# Designing a nanobody against a glutaredoxin

A phenylalanine sits on a loop of our target, the glutaredoxin of Marinococcus luteus, with greasy and charged side chains around it. How should a nanobody meet such a surface?

The target sequence: MVTLYTIDGCQDCWHWREMLEKNHISFREKNLFTDKQAVNDLLASIGEVKAPVLLCRKKQIPLSSVLASHC

The starting nanobody: QVQLQESGGGLVQAGGSLRLSCAASEHLSEFDTMGWFRQAPGKEREFVAAINSLLRRTYYADSVKGRFTISRDNAKRTQYLQMSSLKPEDTAVYYCAAGKGLGDPRRPEPYDYWGQGTQVTVSS

This is the structural model for those sequences.
């Protein structure tokens, strides 16, 4: 399961969500402004907080790899 | 016990500039977000500018973009709001705010600590 990390008012986040949906990729979305676990996930996995981010099995993965079904 | 102290307010002519300062009793690294709000008489408090240190992002209200610049000096534990091209509509009490938690920095809810405010008056 791929998880997309987003914030409100983020055009890149919207673009990534659109790309995942158009390509029929199953994903979970976590919002960094409303979900403390989302912040903790990123700190534990990549040591920093940013958006958008895709994690697969707790590791950051590029959008291109997710679109190619490499997760 | 966190205290925020604003300074630098006053009377300025339209088109002028003013720099507000917000001195904190703690290191600025203690806060995930720190910013400025303002309230004009008879109006609701509105967002002006903020820095979110977790996301390393700076936010401005549309009404001040291009005219105001938020910055900080960590050694002095001080956040600044440089205001340029001031308009009478910028007249308000300006509040410094800081928070240690999640949330959209453009909304008041993430901010746990607030200063007493400093008056800015822009004359035509």
């Amino acid at each position: 399961m791929v998880t997309l990390y987003t914030i409100d008012g983020c055009q890149d986040c919207w673009h990534w969500r659109e790309m995942l949906e158009k390509n029929h990729i199953s994903f979970r979305e976590k919002n960094l402004f409303t979900d403390k676990q989302a912040v903790n996930d990123l700190l534990a996995s990549i040591g920093e907080v940013k958006a958008p981010v895709l994690l697969c099995r707790k590791k950051q993965i590029p959008l291109s790899s997710v679109l190619a079904s490499h997760c | 016990q966190v205290q925020l102290q604003e300074s630098g307010g006053g009377l300025v002519q339209a088109g002028g500039s003013l720099r507000l300062s917000c001195a904190a009793s703690e290191h600025l690294s203690e806060f995930d977000t720190m910013g400025w709000f303002r309230q004009a008489p008879g109006k609701e408090r509105e967002f002006v500018a903020a820095i979110n240190s977790l996301l390393r992002r700076t936010y401005y209200a549309d009404s001040v973009k291009g005219r105001f610049t938020i910055s900080r000096d960590n050694a002095k534990r001080t956040q600044y709001l440089q205001m340029s091209s001031l308009k009478p509509e910028d007249t308000a009490v300006y509040y410094c705010a800081a928070g240690k938690g999640l949330g959209d920095p453009r909304r008041p809810e993430p901010y746990d600590y607030w200063g007493q405010g400093t008056q800015v008056t822009v004359s035509s």

Numbering is sequential along each chain rather than by an antibody scheme. The target residues we discuss run up to 51, and the binder residues from 52 onward. Every structure and every effect on binding here comes from computation, not experiment.

The target's Phe33 shares the site with loop residues Ile7, Asp8, Gly9, Leu32, Glu48, Val49 and Lys50, and helical residues Lys36, Val39 and Leu43. The binder approaches with two loops, CDR2 (including positions 52 to 57) and CDR3 (including 101 to 107). Each variant is built from and compared with the template, the best design so far.

## 1. Leu55Met/Arg57Leu/Arg106Lys

Does Leu55Met/Arg57Leu/Arg106Lys give better affinity than the template? No, poorer predicted affinity.

In the template, Leu55 nestles against the target's Ile7, Phe33, Val49 and Lys50. Arg57 rests on Ile7 and hydrogen-bonds to the Ala51 backbone, while Arg106 bonds to the Asp8 backbone. The variant finds no reliable placement, so we cannot see which replacement matters.

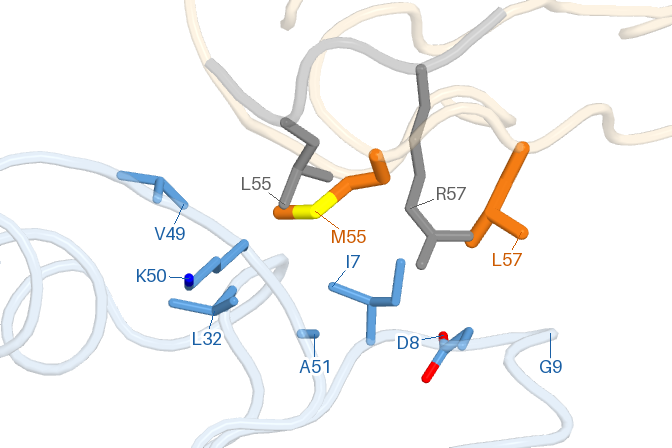
Leu55Met and Arg57Leu near Ile7, Val49 and Ala51, with old side chains gray, new ones orange and target residues blue. In every panel, a dashed line is a polar contact in that particular model; a bond that most other predictions lack is treated as absent in the text.

## 2. Leu54His/Leu102Pro/Arg106Lys

Does Leu54His/Leu102Pro/Arg106Lys bind more tightly or more loosely? More loosely, the prediction says.

Leu54 only grazes the target's Val49, but Leu102 lies against Lys36 and Val39. Proline shortens that reach and constrains the backbone, which may unsettle CDR3. The variant's own contacts are too uncertain to read.

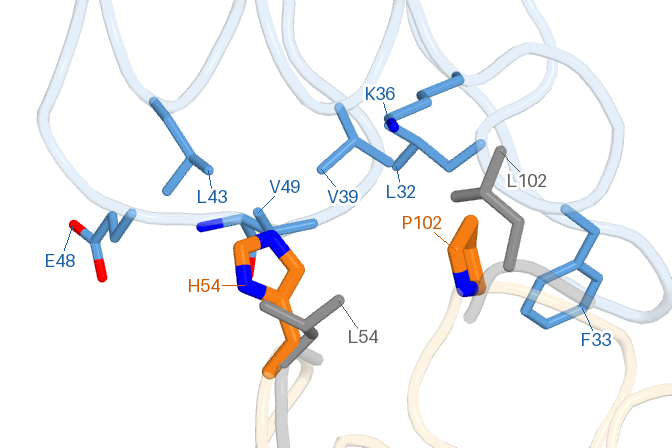
Leu102Pro and Leu54His overlaid on the template's pose, near Lys36, Val39 and Val49.

## 3. Leu102Phe/Gly103Phe

Does Leu102Phe/Gly103Phe disrupt association? Yes, modelled association suffers.

Gly103 just brushes the target's Phe33, and an aromatic partner might seem attractive. Adjacent rings at 102 and 103 need considerable room, however. Crowding is a possible reason that no convincing complex emerges.

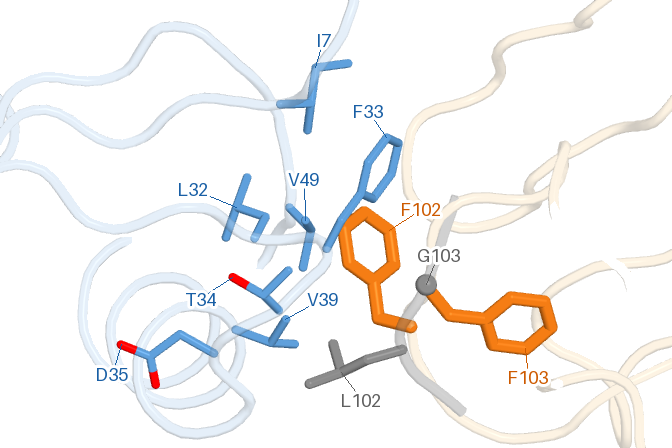
Leu102Phe and Gly103Phe near Leu32, Phe33 and Val39.

## 4. Leu55Phe/Arg106Glu

Does Leu55Phe/Arg106Glu improve affinity? No, computed affinity is poorer.

Glutamate cannot donate Arg106's hydrogen bond, and it would bring negative charge toward the target's Asp8. Phenylalanine may also fit badly into Leu55's niche. With the binding mode unresolved, both remain suspects.

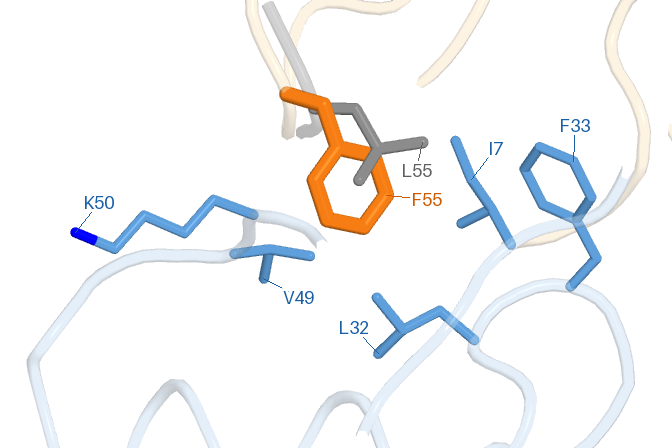
Leu55Phe overlaid on the template's pose, near Ile7, Phe33 and Val49.

## 5. Leu55Tyr/Leu102Tyr

Is binding tighter or looser with Leu55Tyr/Leu102Tyr? Looser, by prediction.

Both leucines cover largely nonpolar parts of the target. Tyrosine is longer and flatter, and its hydroxyl needs water or a polar partner. That mismatch could explain why the variant has no dependable fit.

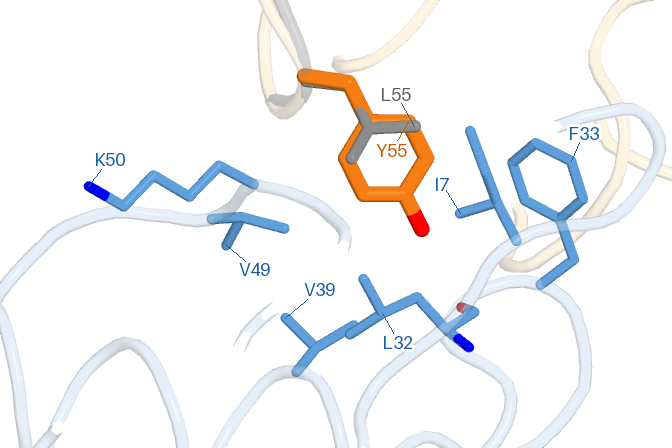
Leu55Tyr overlaid on the template's pose, near Ile7, Phe33 and Val49.

## 6. Gly103Arg/Asp104Gly/Arg106Lys

Does Gly103Arg/Asp104Gly/Arg106Lys disrupt association? Yes, it is predicted to.

Asp104 sits near the target's like-charged Asp8, so removing it sounds helpful. But it also leans on Phe33, and glycine has no side chain to offer there. The new arrangement is uncertain, and Arg106Lys has now appeared in three weaker variants, never alone.

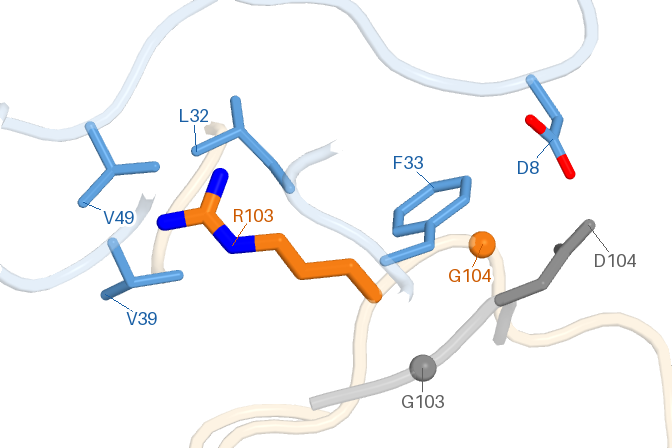
Gly103Arg and Asp104Gly overlaid on the template's pose, near Asp8 and Phe33.

## 7. Leu54Ile/Gly103Asp

Does Leu54Ile/Gly103Asp give better affinity? No, the expected affinity is poorer.

Both original residues touch the target only lightly, at Val49 and Phe33 respectively, yet the variant has no trustworthy placement. The old contacts explain little. Perhaps a charge is unwelcome beside the Phe33 ring.

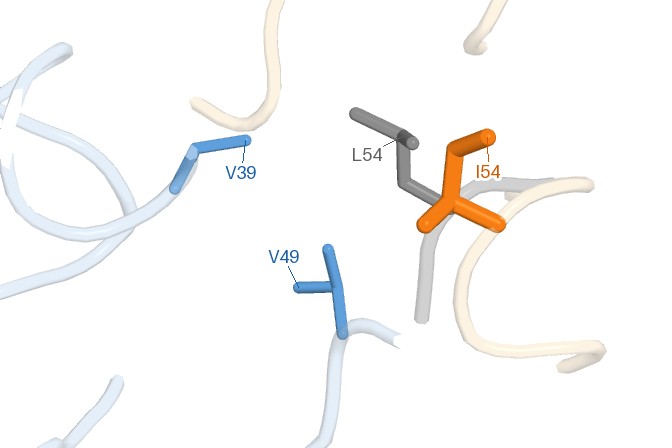
Leu54Ile overlaid on the template's pose, near Val39 and Val49.

## 8. Gly103Glu/Arg106Ile

Would Gly103Glu/Arg106Ile tighten or loosen binding? It loosens modelled binding.

Again an acid arrives beside the target's Phe33, while isoleucine's side chain cannot replace Arg106's hydrogen bond to Asp8. Either could contribute, and no clear complex is available to distinguish them.

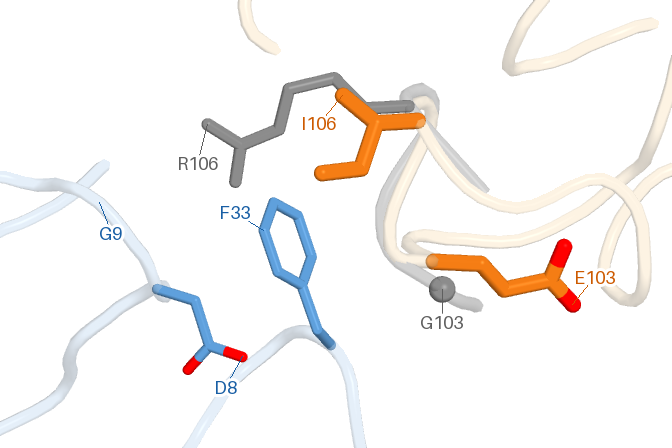
Gly103Glu and Arg106Ile overlaid on the template's pose, near Asp8, Gly9 and Phe33.

## 9. Leu54Ser/Leu102Pro/Arg106Tyr

Does Leu54Ser/Leu102Pro/Arg106Tyr interfere with association? Yes, computed association weakens.

Serine withdraws nonpolar surface near the target's Val49, proline replaces the leucine on Lys36 and Val39, and tyrosine displaces Asp8's arginine partner. The variant does not settle convincingly, possibly because several supports change together.

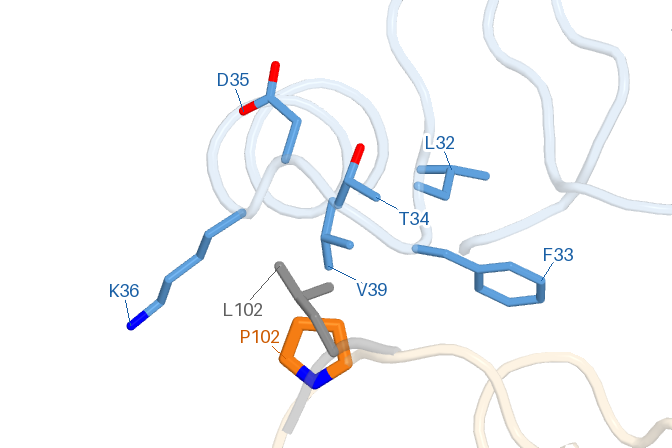
Leu102Pro overlaid on the template's pose, near Phe33, Lys36 and Val39.

## 10. Arg57Met/Arg107Tyr

Does Arg57Met/Arg107Tyr raise affinity? No, predicted affinity falls.

Methionine gives up Arg57's hydrogen bond to the target's Ala51. Arg107 has no lasting target contact, but might help shape CDR3. Without a reliable structure for the variant, we cannot divide the blame.

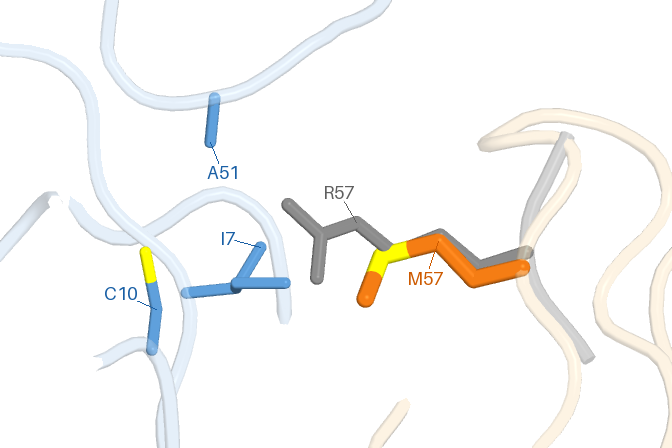
Arg57Met near Ile7, Cys10 and Ala51.

## 11. Arg57Ser/Leu102Arg

Does Arg57Ser/Leu102Arg hold the target more tightly or more loosely? More loosely, in the model.

Serine is probably too short to reproduce Arg57's contacts with Ile7 and Ala51. Arginine at 102 would bring positive charge toward the target's Lys36. Repulsion is plausible, although the variant's position is unresolved.

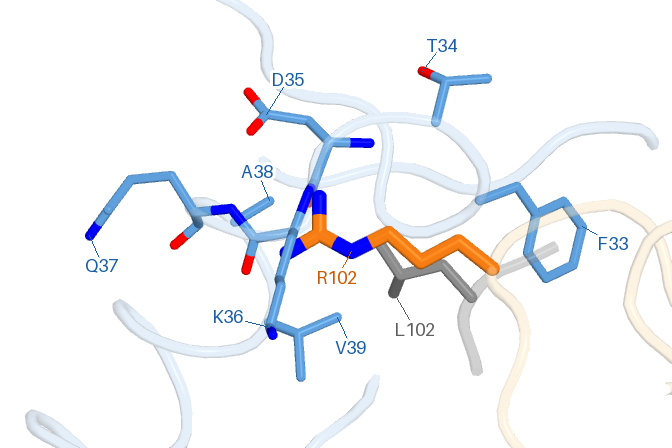
Leu102Arg overlaid on the template's pose, near Phe33, Lys36 and Val39.

## 12. Asn52Gln/Gly101Glu

Does Asn52Gln/Gly101Glu disrupt association? No, predicted association is promoted.

Neither original residue steadily contacts the target. Now Gln52 grazes Phe33, and Glu101 forms a salt bridge with Lys36. That charge pair is the likelier source of the gain, though the replacements are not tested apart. This variant becomes the template.

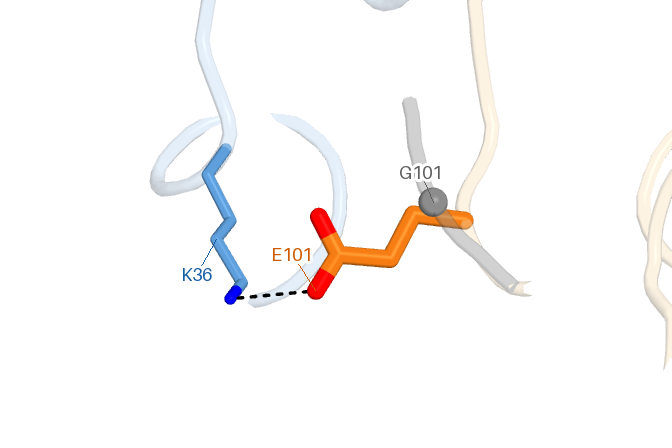
Gly101Glu beside Lys36.

## 13. Glu101Asp/Leu102Gly

Does Glu101Asp/Leu102Gly give better affinity? No, far poorer computed affinity.

Aspartate keeps the charge but may not reach the target's Lys36. Glycine strips away Leu102's side chain, which in this template lies against Leu32, Phe33 and Val39. Neighboring anchors may be lost together, and no credible complex remains.

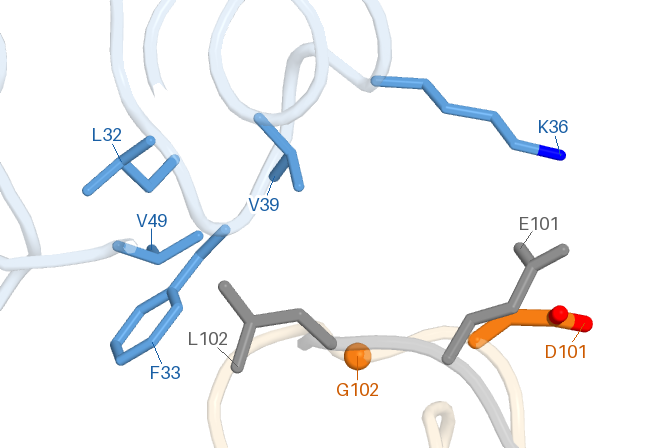
Leu102Gly and Glu101Asp overlaid on the template's pose, near Phe33, Lys36 and Val39.

## 14. Leu54Met/Gly103Val

Is binding tighter or looser with Leu54Met/Gly103Val? Tighter, the model predicts.

Leu54, by now resting on the target's Val49, gives way to a methionine that reaches Val39 as well. A longer, flexible nonpolar chain seems to suit this patch. Val103 only skims Phe33, as glycine did, so any contribution from it is not evident in the contacts. Both replacements enter the template.

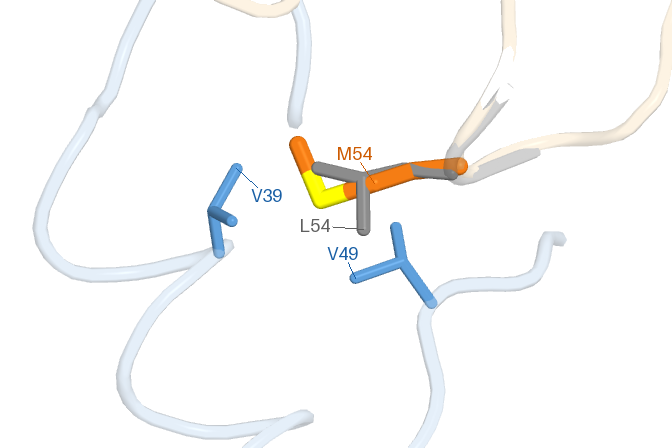
Leu54Met near Val39 and Val49.

## 15. Leu102Val/Arg107Tyr

Does Leu102Val/Arg107Tyr disrupt association? Yes, modelled association is severely disrupted.

Leu102 now contacts the target's Leu32 and Phe33, and valine has less reach. Arg107 still makes no steady contact, yet Arg107Tyr has accompanied both this loss and variant 10's. The uncertain structure leaves the cause open.

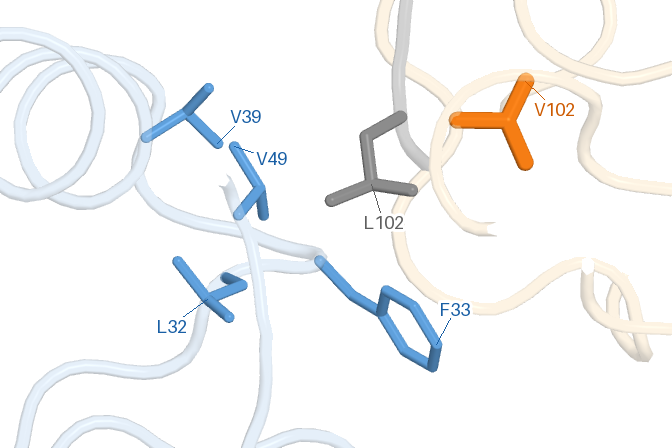
Leu102Val overlaid on the template's pose, near Leu32, Phe33 and Val39.

## 16. Gln52Asn/Met54Leu/Leu55Phe

Does Gln52Asn/Met54Leu/Leu55Phe improve affinity? No, expected affinity is much poorer.

Two replacements restore starting residues, undoing the changes that reached the target's Phe33 and Val39. The third again puts a ring in Leu55's niche. That ring may be the larger problem, but the variant cannot be placed well enough to tell.

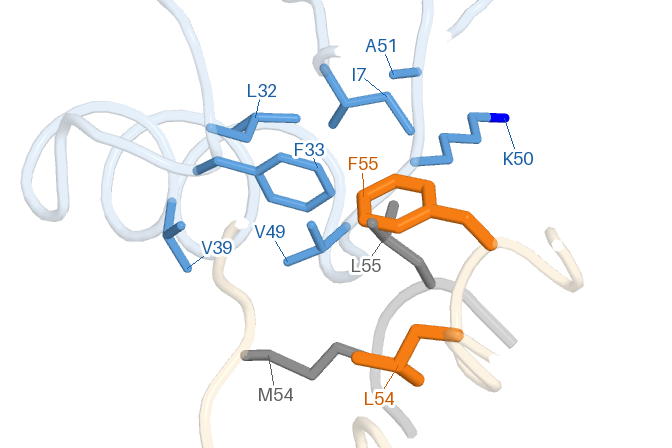
Leu55Phe and Met54Leu near Ile7, Phe33, Val39 and Val49.

## 17. Leu55Phe/Leu102Val/Val103Gly

Does Leu55Phe/Leu102Val/Val103Gly bind more tightly or more loosely? Far more loosely, by prediction.

Leu55, Leu102 and, faintly, Val103 all meet the target's Phe33, and changing them leaves no dependable fit. Every variant that replaces Leu55 has fared worse. This suggests its shape matters, although other replacements always come with it.

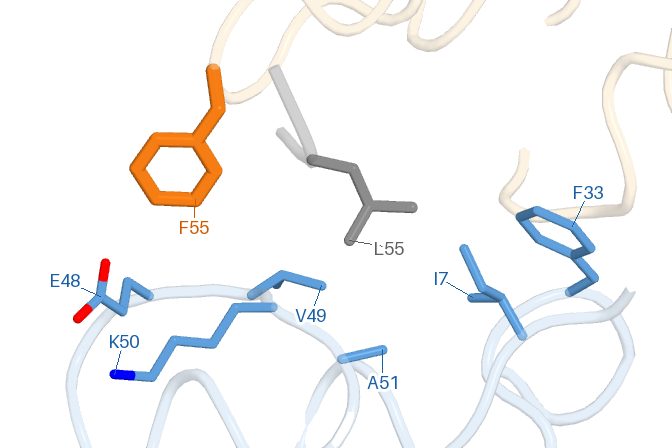
Leu55Phe overlaid on the template's pose, near Ile7, Phe33, Val49 and Lys50.

## 18. Gln52Ala/Arg57Met/Leu102Val

Does Gln52Ala/Arg57Met/Leu102Val disrupt association? No, computed association is promoted.

Ala52 loses the light touch on the target's Phe33. Met57 gives up the Ala51 hydrogen bond and only brushes Ile7. Val102 keeps Phe33 and exchanges Leu32 for Val39. Elsewhere, Met54 moves from Val39 to Leu43, and the binder's unchanged Arg56 gains a salt bridge with Glu48.

The smaller side chains may let the loops reseat, though no single replacement can take the credit. Notice that Arg57Met and Leu102Val both appeared in weaker variants, so their company seems to matter. This is the new template.

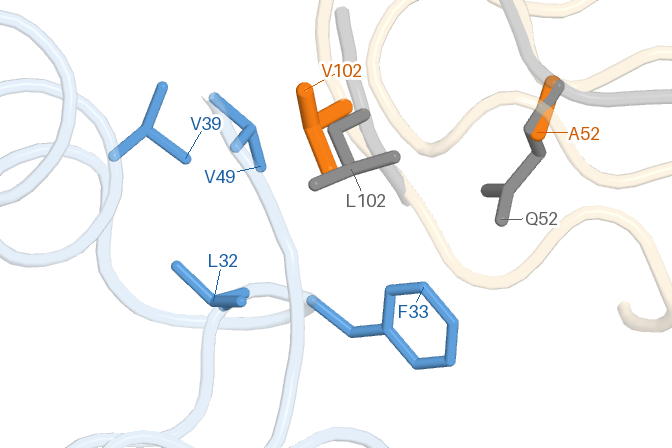
Leu102Val and Gln52Ala near Leu32, Phe33 and Val39.

## 19. Val103Ile/Pro105Asp

Does Val103Ile/Pro105Asp give better affinity? No, much poorer predicted affinity.

Pro105 lies against the target's Phe33 and probably stiffens CDR3. Aspartate trades that nonpolar ring for a charge, while isoleucine adds bulk where Val103 hardly makes contact. Losing proline is the likelier cause, but the variant offers no reliable structure to check.

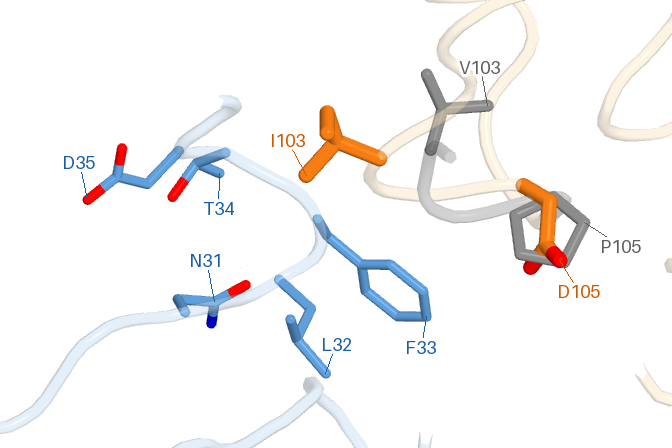
Pro105Asp and Val103Ile overlaid on the template's pose, near Leu32, Phe33 and Thr34.

## What this target wants

Variant 18 is the best design, with a confidently modelled interface and far better predicted binding than the start. It carries Asn52Ala/Leu54Met/Arg57Met/Gly101Glu/Leu102Val/Gly103Val.

Its sequence: QVQLQESGGGLVQAGGSLRLSCAASEHLSEFDTMGWFRQAPGKEREFVAAIASMLRMTYYADSVKGRFTISRDNAKRTQYLQMSSLKPEDTAVYYCAAGKEVVDPRRPEPYDYWGQGTQVTVSS

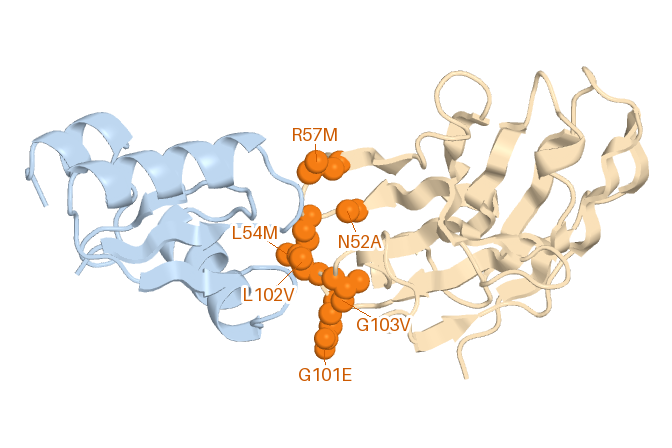
The final complex, with the target pale blue, the binder pale orange and side chains that differ from the start as orange spheres.

The predictions favor a close, mostly aliphatic fit around the target's Phe33. The binder's Leu55 meets that ring along with Ile7, Val49 and Lys50. Val102 covers Phe33 and Val39, Pro105 adds its own ring, and flexible Met54 spans Leu43 and Val49. Asp104 also rests on Phe33, despite its nearness to Asp8.

Around this core, they favor long, complementary charged side chains: Glu101 for the target's Lys36, Arg56 for Glu48, and Arg106 for a hydrogen bond to the Asp8 backbone. The original Arg57 hydrogen bond is dispensable in this setting.

They disfavor variants with aromatics at 55 or 102, with glycine, proline or arginine at 102, with charges at 103, or with Pro105 or Arg106 replaced. All of these were tried in combination, so treat them as cautions, and judge each side chain together with its neighbors.